# Replacements in a minibinder against a carrier domain

The binder covers a mixed surface on its target, a carrier domain-containing protein from Pseudomonadota. Methionine, valine and isoleucine side chains line a target helix, and beside them runs a loop rich in aspartate.

Target sequence: MQHLEAVRNILGDVLNLGERKHTLTASSVLLGNIPELDSMAVVNVITALEEYFDFSVDDDEISAQTFETLGSLALFVEHKLSH

Starting binder, 66 residues in three helices: SSEEEEEKIRFTRLLIALKIALEMGGGEEELARIKRSFFPDPDELSEEDERIIERIKRRIERLRQQ

Modelled complex:
């Protein structure tokens, strides 16, 4: 899965997870499992992804399913980068 | 203009925050807190801001019913 490590690092930085970010795998649940990841934190993560990967995210591209797991978020990034 | 683009980016982010909060089962208190985060002074809201906020609420309510 492309970009998994970069997305994990961005999550760790935005949410200030420190060493906890290393426990995240593609199947790790994000929303509802990481207390730091509330709705405002989702916006901050999206903003960091936009800056790092140089794309723009519209509201109709994002749902709670996008942030369900680290894998679903990495797939979203892969899709944005492929057009 | 660049002011209009910044306003649109800010409203897009507000809509995302409200949408995620609703999808996670957030109540009116959480939604009000998010709105205060983006509009800390309610006396500074323009008519356009209020219309956009109402459209966002209606779109999110329809999403909740799916």
């Amino acid at each position: 899965m492309q970009h998994l490590e970069a997305v994990r690092n961005i999550l760790g930085d935005v949410l200030n997870l420190g060493e906890r970010k290393h426990t995240l795998t593609a199947s790790s649940v994000l929303l509802g499992n990481i207390p730091e990841l509330d709705s405002m934190a989702v916006v901050n993560v999206i903003t960091a992804l936009e800056e790092y990967f140089d794309f723009s995210v519209d509201d109709d591209e994002i749902s709670a399913q996008t942030f369900e797991t680290l894998g679903s978020l990495a797939l979203f990034v892969e899709h944005k980068l492929s057009h | 203009s660049s002011e209009e683009e910044e306003e649109k980016i800010r409203f897009t982010r507000l809509l995302i925050a409200l949408k995620i909060a609703l999808e996670m089962g957030g109540g009116e208190e959480e939604l009000a807190r998010i709105k205060r985060s983006f509009f800390p002074d309610p006396d500074e809201l323009s008519e356009e801001d209020e219309r956009i906020i109402e459209r966002i609420k209606r779109r999110i309510e329809r999403l909740r019913q799916q």

All structures and binding outcomes here are computed predictions, with no experiment behind them. Each mutant is built on the best design so far, the incumbent, and compared with it. Replacements always refer to the binder.

## Mutant 1: p.Lys19Tyr

If the binder undergoes p.Lys19Tyr, its complex with the target is predicted to form less readily. Lys19, on binder helix 1, hydrogen-bonds to the backbone of target Asp59 and Ile62. Tyrosine instead rests against target Ser63, while binder Ile16 gains contact with target Ile62. The added packing apparently cannot make up for an amine suited to backbone carbonyls.

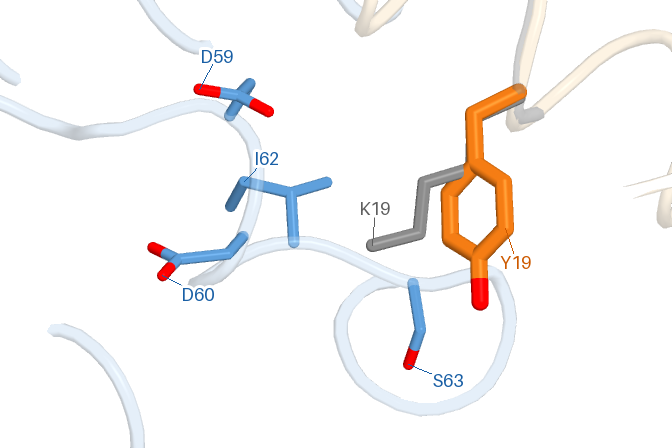
The p.Lys19Tyr site, with the old side chain gray, the new one orange, and target Asp59, Asp60, Ile62 and Ser63 blue. The close-ups each come from a single predicted structure, whose polar contacts are dashed; the text follows the consensus of the predictions, so the two can differ.

## Mutant 2: p.Arg59Met

With p.Arg59Met, the modelled hold of the binder on the target is essentially unchanged. Arg59, on binder helix 3, forms a salt bridge with target Asp59, whereas methionine finds no lasting partner. Binder Arg55 takes over the bridge, which may cushion the loss. The starting design remains the incumbent.

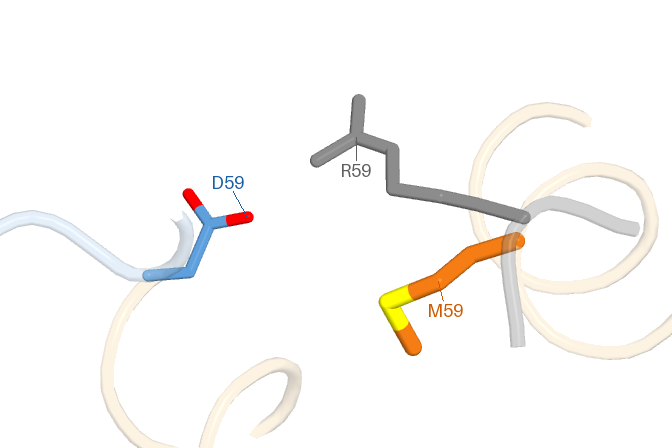
The p.Arg59Met site with target Asp59.

## Mutant 3: p.Ala17His/p.Glu23Lys

The predicted effect of p.Ala17His/p.Glu23Lys is that binding gets much weaker. On binder helix 1, Ala17 grazes target Ser39, Met40 and Val43, while Glu23 lies against target Ser63 and Ala64 and hydrogen-bonds to the latter's backbone. The mutant cannot be placed reliably on the target. Histidine may crowd the target helix, but its effect cannot be separated from the charge reversal.

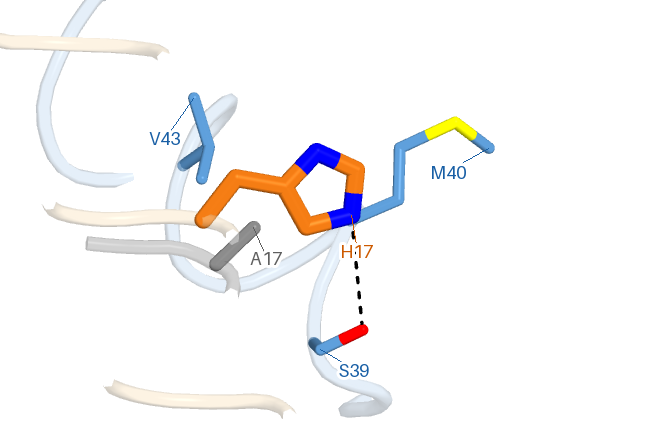
The p.Ala17His site with target Ser39, Met40 and Val43.

## Mutant 4: p.Leu15Glu/p.Ile16Val

After p.Leu15Glu/p.Ile16Val, the complex is expected to form far less readily. In the incumbent's helix 1, Leu15 meets target Asp59, and Ile16 spans target Val43, Ile46 and Asp59. No dependable arrangement emerges for the mutant. Glutamate could repel the acidic loop, and the shorter valine could leave a gap in the packing.

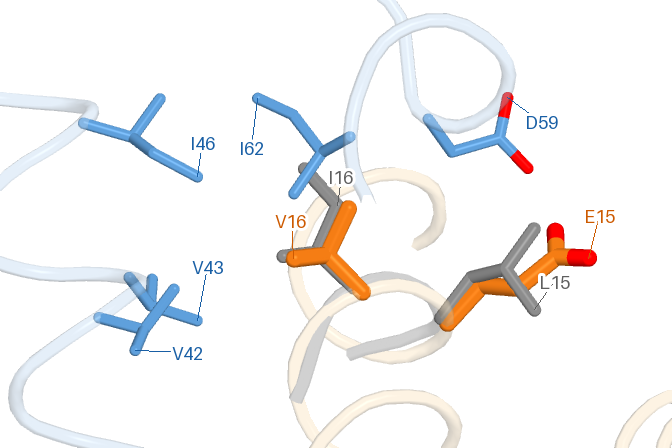
The p.Leu15Glu/p.Ile16Val sites with target Val42, Val43, Ile46, Asp59 and Ile62.

## Mutant 5: p.Leu15Asp

With p.Leu15Asp, the binder's predicted hold loosens. Like the leucine before it, the aspartate sits against target Asp59, but it now brings two negative charges together. Repulsion is the plausible cause, and would also fit the earlier mutant with glutamate here.

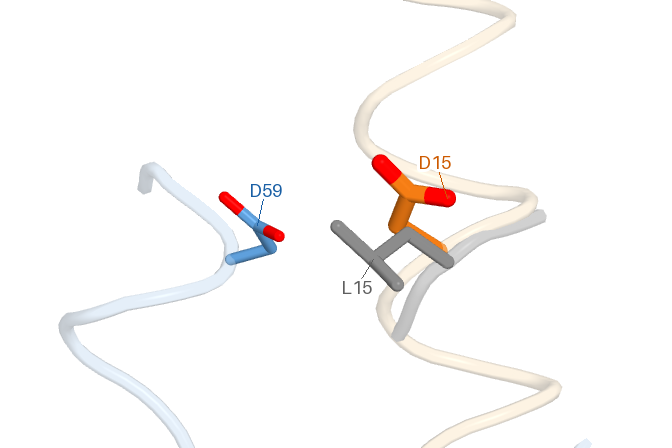
The p.Leu15Asp site with target Asp59.

## Mutant 6: p.Glu23Gln/p.Ile60Phe

The expected effect of p.Glu23Gln/p.Ile60Phe is that binding gets much stronger, and this mutant becomes the incumbent. Binder Gln23 keeps the packing and backbone hydrogen bond with target Ala64 but leaves target Ser63. Binder Ile16 adds contact with target Ile62. Position 60, on binder helix 3, has no persistent target contact before or after.

A neutral amide may suit this acidic target better than a carboxylate, while phenylalanine may alter the binder's internal packing. Neither replacement is tested alone, so the gain belongs to the pair.

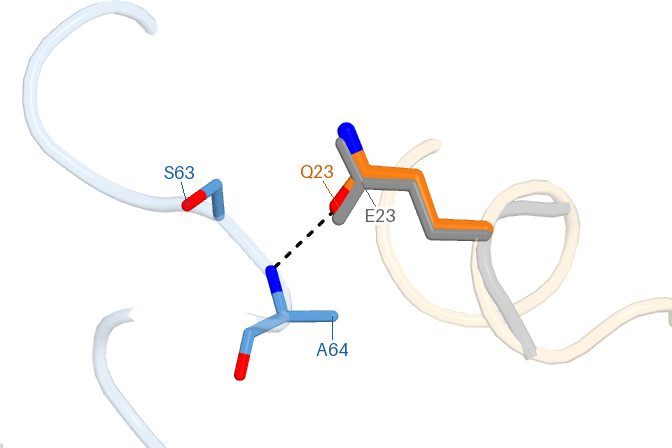
The p.Glu23Gln site with target Ser63 and Ala64.

## Mutant 7: p.Ile20His

If the binder undergoes p.Ile20His, the complex is predicted to form about as readily. Ile20, on binder helix 1, nestles against target Ser39, Val42 and Ser63. With histidine, the binder docks differently and the new side chain only brushes target Asp58. The tie therefore does not show that histidine fits the original site, and the incumbent stays.

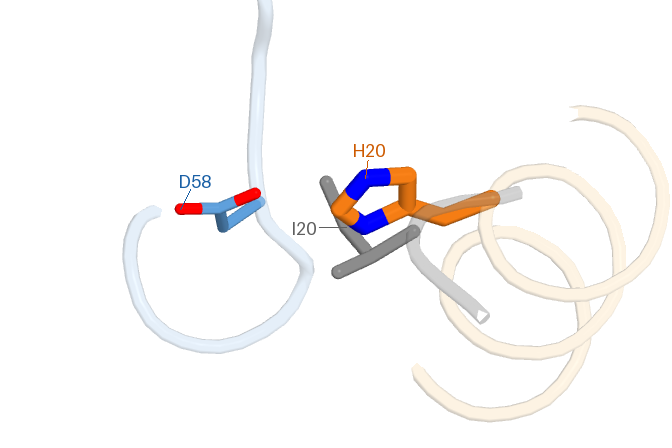
The p.Ile20His site with target Asp58, the old binder laid onto the new pose.

## Mutant 8: p.Ile16Val/p.Ala17Val

With p.Ile16Val/p.Ala17Val, the computed hold loosens sharply. Binder Ile16 reaches target Val43, Ile46, Asp59 and Ile62 in the incumbent, and binder Ala17 skims the target helix. The mutant settles into no trustworthy pose. Both mutants carrying Val16 fare badly, hinting that reach matters there, although a branched side chain at 17 could also obstruct docking.

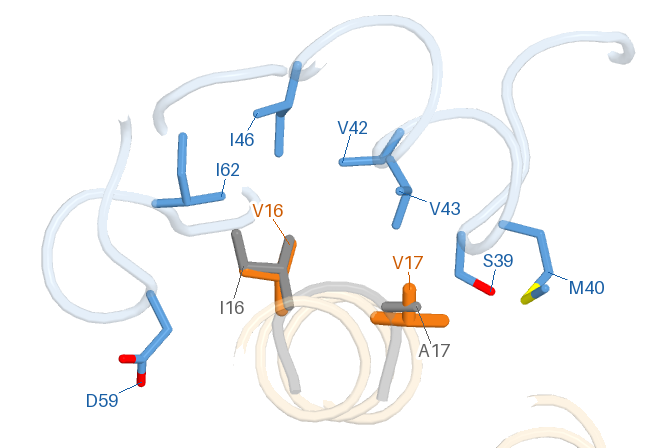
The p.Ile16Val/p.Ala17Val sites with target Ser39, Met40, Val42, Val43, Ile46, Asp59 and Ile62.

## Mutant 9: p.Ser37Pro/p.Arg59Asn

The expected effect of p.Ser37Pro/p.Arg59Asn is that binding gets much weaker. Position 37, on binder helix 2, loses its faint touch on target Met40, and binder position 59 loses its salt bridge to target Asp59. Since removing that arginine is tolerated in the starting design, suspicion falls on proline disrupting the helix, though asparagine may contribute.

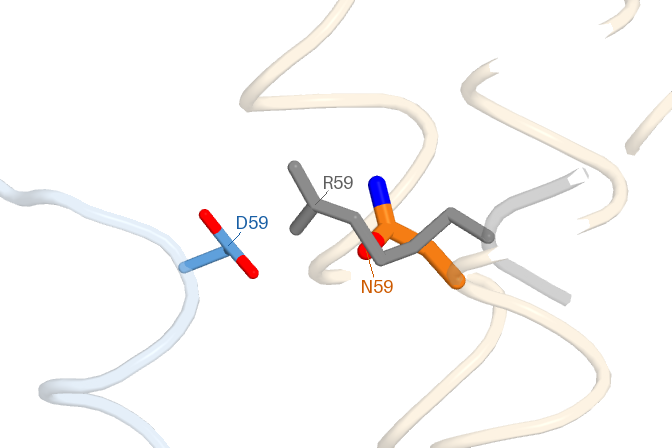
The p.Arg59Asn site with target Asp59.

## Mutant 10: p.Ile56Lys

After p.Ile56Lys, the complex is predicted to form more readily, and the replacement is carried forward. Ile56, on binder helix 3, has no stable target partner, whereas lysine forms salt bridges with target Asp59 and Asp60. A long, positive side chain appears well matched to this loop.

Other contacts shift too. Binder Lys19, Ile20 and Phe38 pick up target Ser63, Ile62 and Val43, respectively, while binder Thr12 and Arg59 let go of target Asp59.

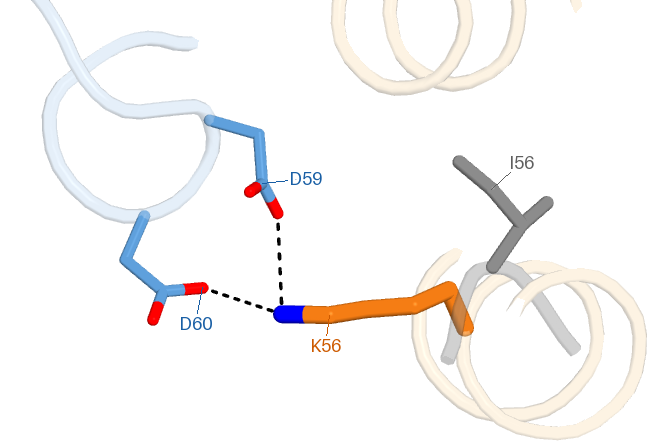
The p.Ile56Lys site with target Asp59 and Asp60, the old binder laid onto the new pose.

## Mutant 11: p.Ala17Gly/p.Arg33Glu

With p.Ala17Gly/p.Arg33Glu, the modelled hold is about the same, so the incumbent stands. Glycine, like alanine, only grazes the target helix, and position 33 on binder helix 2 stays unengaged. Binder Ile16 loses target Val43, perhaps offset by binder Ile34 meeting target Met40 and binder Phe60 meeting target Asp59.

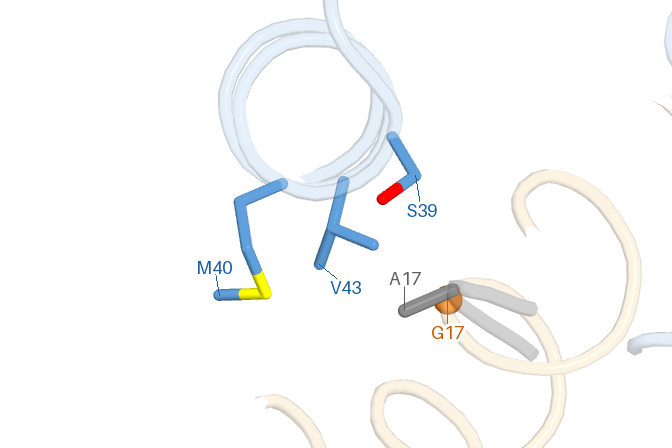
The p.Ala17Gly site with target Ser39, Met40 and Val43.

## Mutant 12: p.Arg13Glu/p.Ile20Val

The computed effect of p.Arg13Glu/p.Ile20Val is that binding gets neither stronger nor weaker, and the pair is not kept. Arg13, on binder helix 1, lies across target Val43 and Thr47, hydrogen-bonds to that threonine and forms a salt bridge with target Glu50. Glutamate retains only the Val43 contact.

Binder Val20 keeps target Ser39 and Val42 but trades target Ile62 and Ser63 for Leu31, while binder Lys19 shifts its packing from target Ser63 to Ile62. The arginine's polar contacts seem dispensable, unless this repacking compensates.

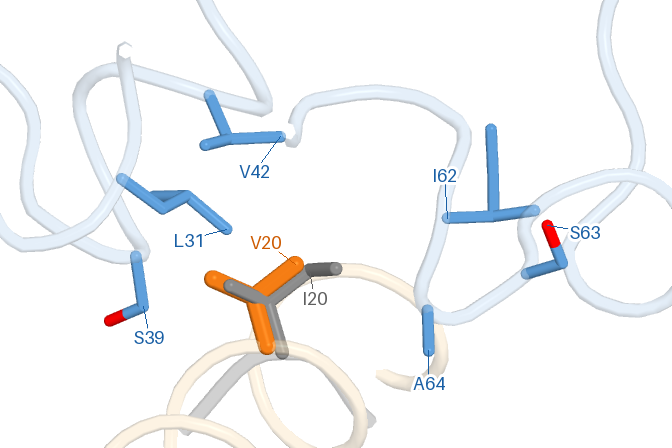
The p.Ile20Val site with target Leu31, Ser39, Val42, Ile62, Ser63 and Ala64.

## Mutant 13: p.Arg13Gln/p.Phe38Ile

If the binder undergoes p.Arg13Gln/p.Phe38Ile, the complex is expected to form about as readily, leaving the incumbent in place. Binder Gln13 keeps only target Val43. On binder helix 2, Ile38 retains target Met40 but loses Val43, and elsewhere binder Lys19 gains packing against target Ile62. Again, the bridge to target Glu50 appears to add little.

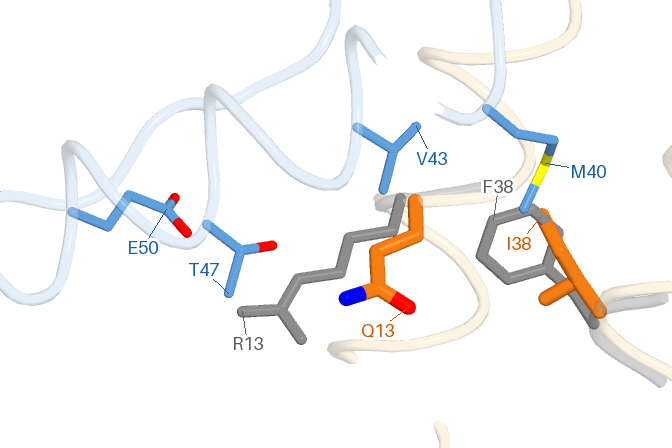
The p.Arg13Gln/p.Phe38Ile sites with target Met40, Val43, Thr47 and Glu50.

## Mutant 14: p.Ile34His/p.Lys56Tyr

With p.Ile34His/p.Lys56Tyr, the predicted hold loosens. Where Ile34 on binder helix 2 only brushes the target, histidine leans on target Met40 and hydrogen-bonds to target Ser39, which also gains a bond from binder Glu30. However, binder Tyr56 offers just a hydrogen bond to target Asp59 in place of the salt bridges, and binder Lys19 leaves target Ser63. The lost charge pairing probably outweighs the new contacts.

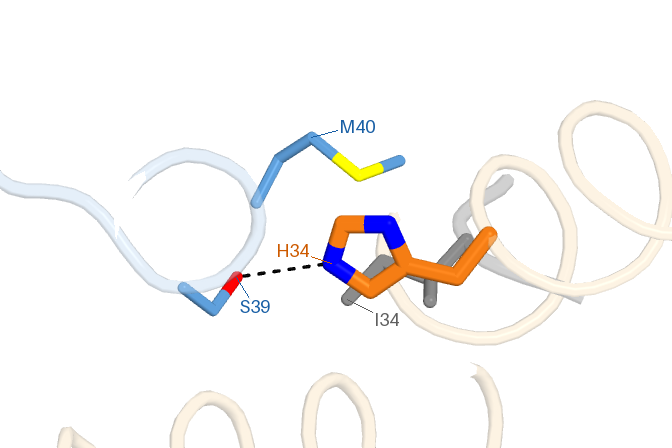
The p.Ile34His site with target Ser39 and Met40.

## Mutant 15: p.Ala21His/p.Ser37Ala

The predicted effect of p.Ala21His/p.Ser37Ala is that binding gets weaker. Position 21, on binder helix 1, hardly reaches target Ser39 with either side chain, while binder Ala37 and Ile34 both settle against target Met40. These contacts do not explain the decline.

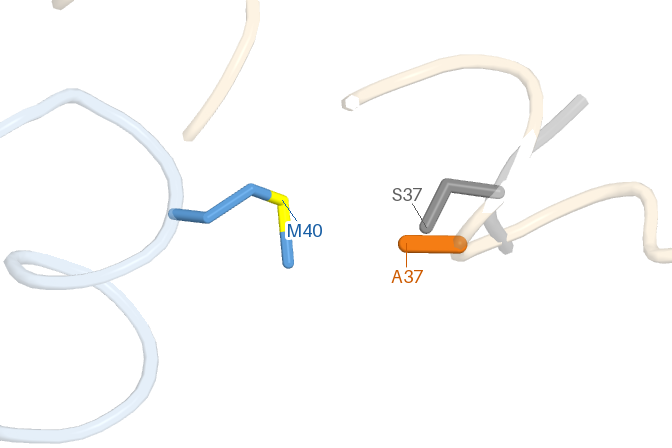
The p.Ser37Ala site with target Met40.

## Mutant 16: p.Thr12Pro/p.Ala21Leu

After p.Thr12Pro/p.Ala21Leu, the complex is predicted to form far less readily. Binder Thr12 rests on target Asp58, a contact that proline loses. Binder Leu21 remains at the fringe of target Ser39, and binder Ile34 gains target Met40. Proline lacks a backbone amide hydrogen and may distort binder helix 1, though bulk at 21 is also suspect, since both mutants enlarging it lose ground.

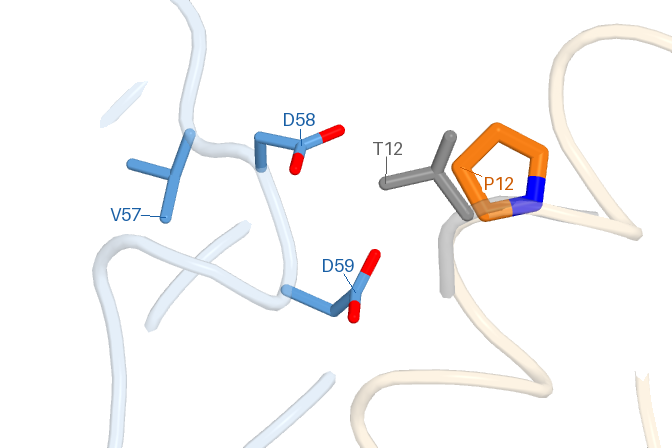
The p.Thr12Pro site with target Val57, Asp58 and Asp59.

## Mutant 17: p.Phe11Ala/p.Arg64Ala

With p.Phe11Ala/p.Arg64Ala, the computed hold tightens, and this mutant becomes the incumbent. Neither position, on binder helices 1 and 3 respectively, engages the target steadily before or after. The salt bridge to target Asp60 passes from binder Lys56 to binder Arg59, and binder Lys19 leaves target Ser63. The benefit is presumably indirect, as the contacts offer no clear cause.

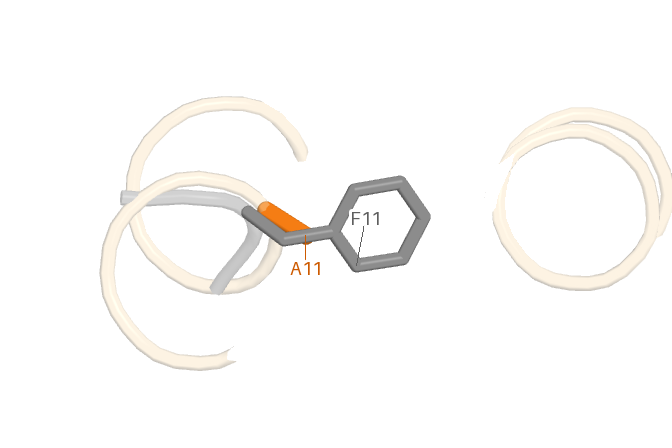
The p.Phe11Ala site, with no target residue close enough to draw.

## What this target wants from a binder

The best design overall is mutant 17, which carries p.Phe11Ala/p.Glu23Gln/p.Ile56Lys/p.Ile60Phe/p.Arg64Ala. Its interface is modelled with confidence, and its predicted binding is far better than that of the starting design.

Final sequence: SSEEEEEKIRATRLLIALKIALQMGGGEEELARIKRSFFPDPDELSEEDERIIERKKRRFERLAQQ

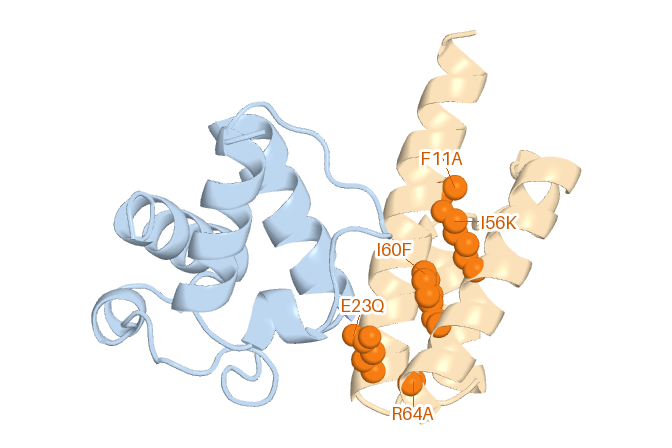
The whole final complex, with the target pale blue, the binder pale orange and side chains that differ from the start as orange spheres.

The predictions favor a hydrophobic center on binder helix 1, with Ile16 against target Val43 and Ile46, and Ile20 against target Val42. Binder Met24 and Phe38 extend this patch to target Leu31 and Met40, respectively. In paired replacements, the binder tolerates valine at 20, isoleucine at 38 and the loss of arginine at 13.

Along the acidic loop and just beyond it, the predictions favor hydrogen-bond donors and positive charge. Binder Lys19 engages the backbone of target Asp59 and Ile62, and binder Lys56 and Arg59 pair with target Asp59 and Asp60. The binder's neutral Gln23, favored together with Phe60, meets the backbone of target Ala64. Away from the interface, alanines at binder positions 11 and 64 help as a pair.

The predictions argue against an acid at binder position 15 and tyrosine at 19. Less certainly, because the evidence comes from paired replacements, they favor keeping the binder's Ile16 and Lys56, leaving positions 17 and 21 small, and avoiding proline within its helices.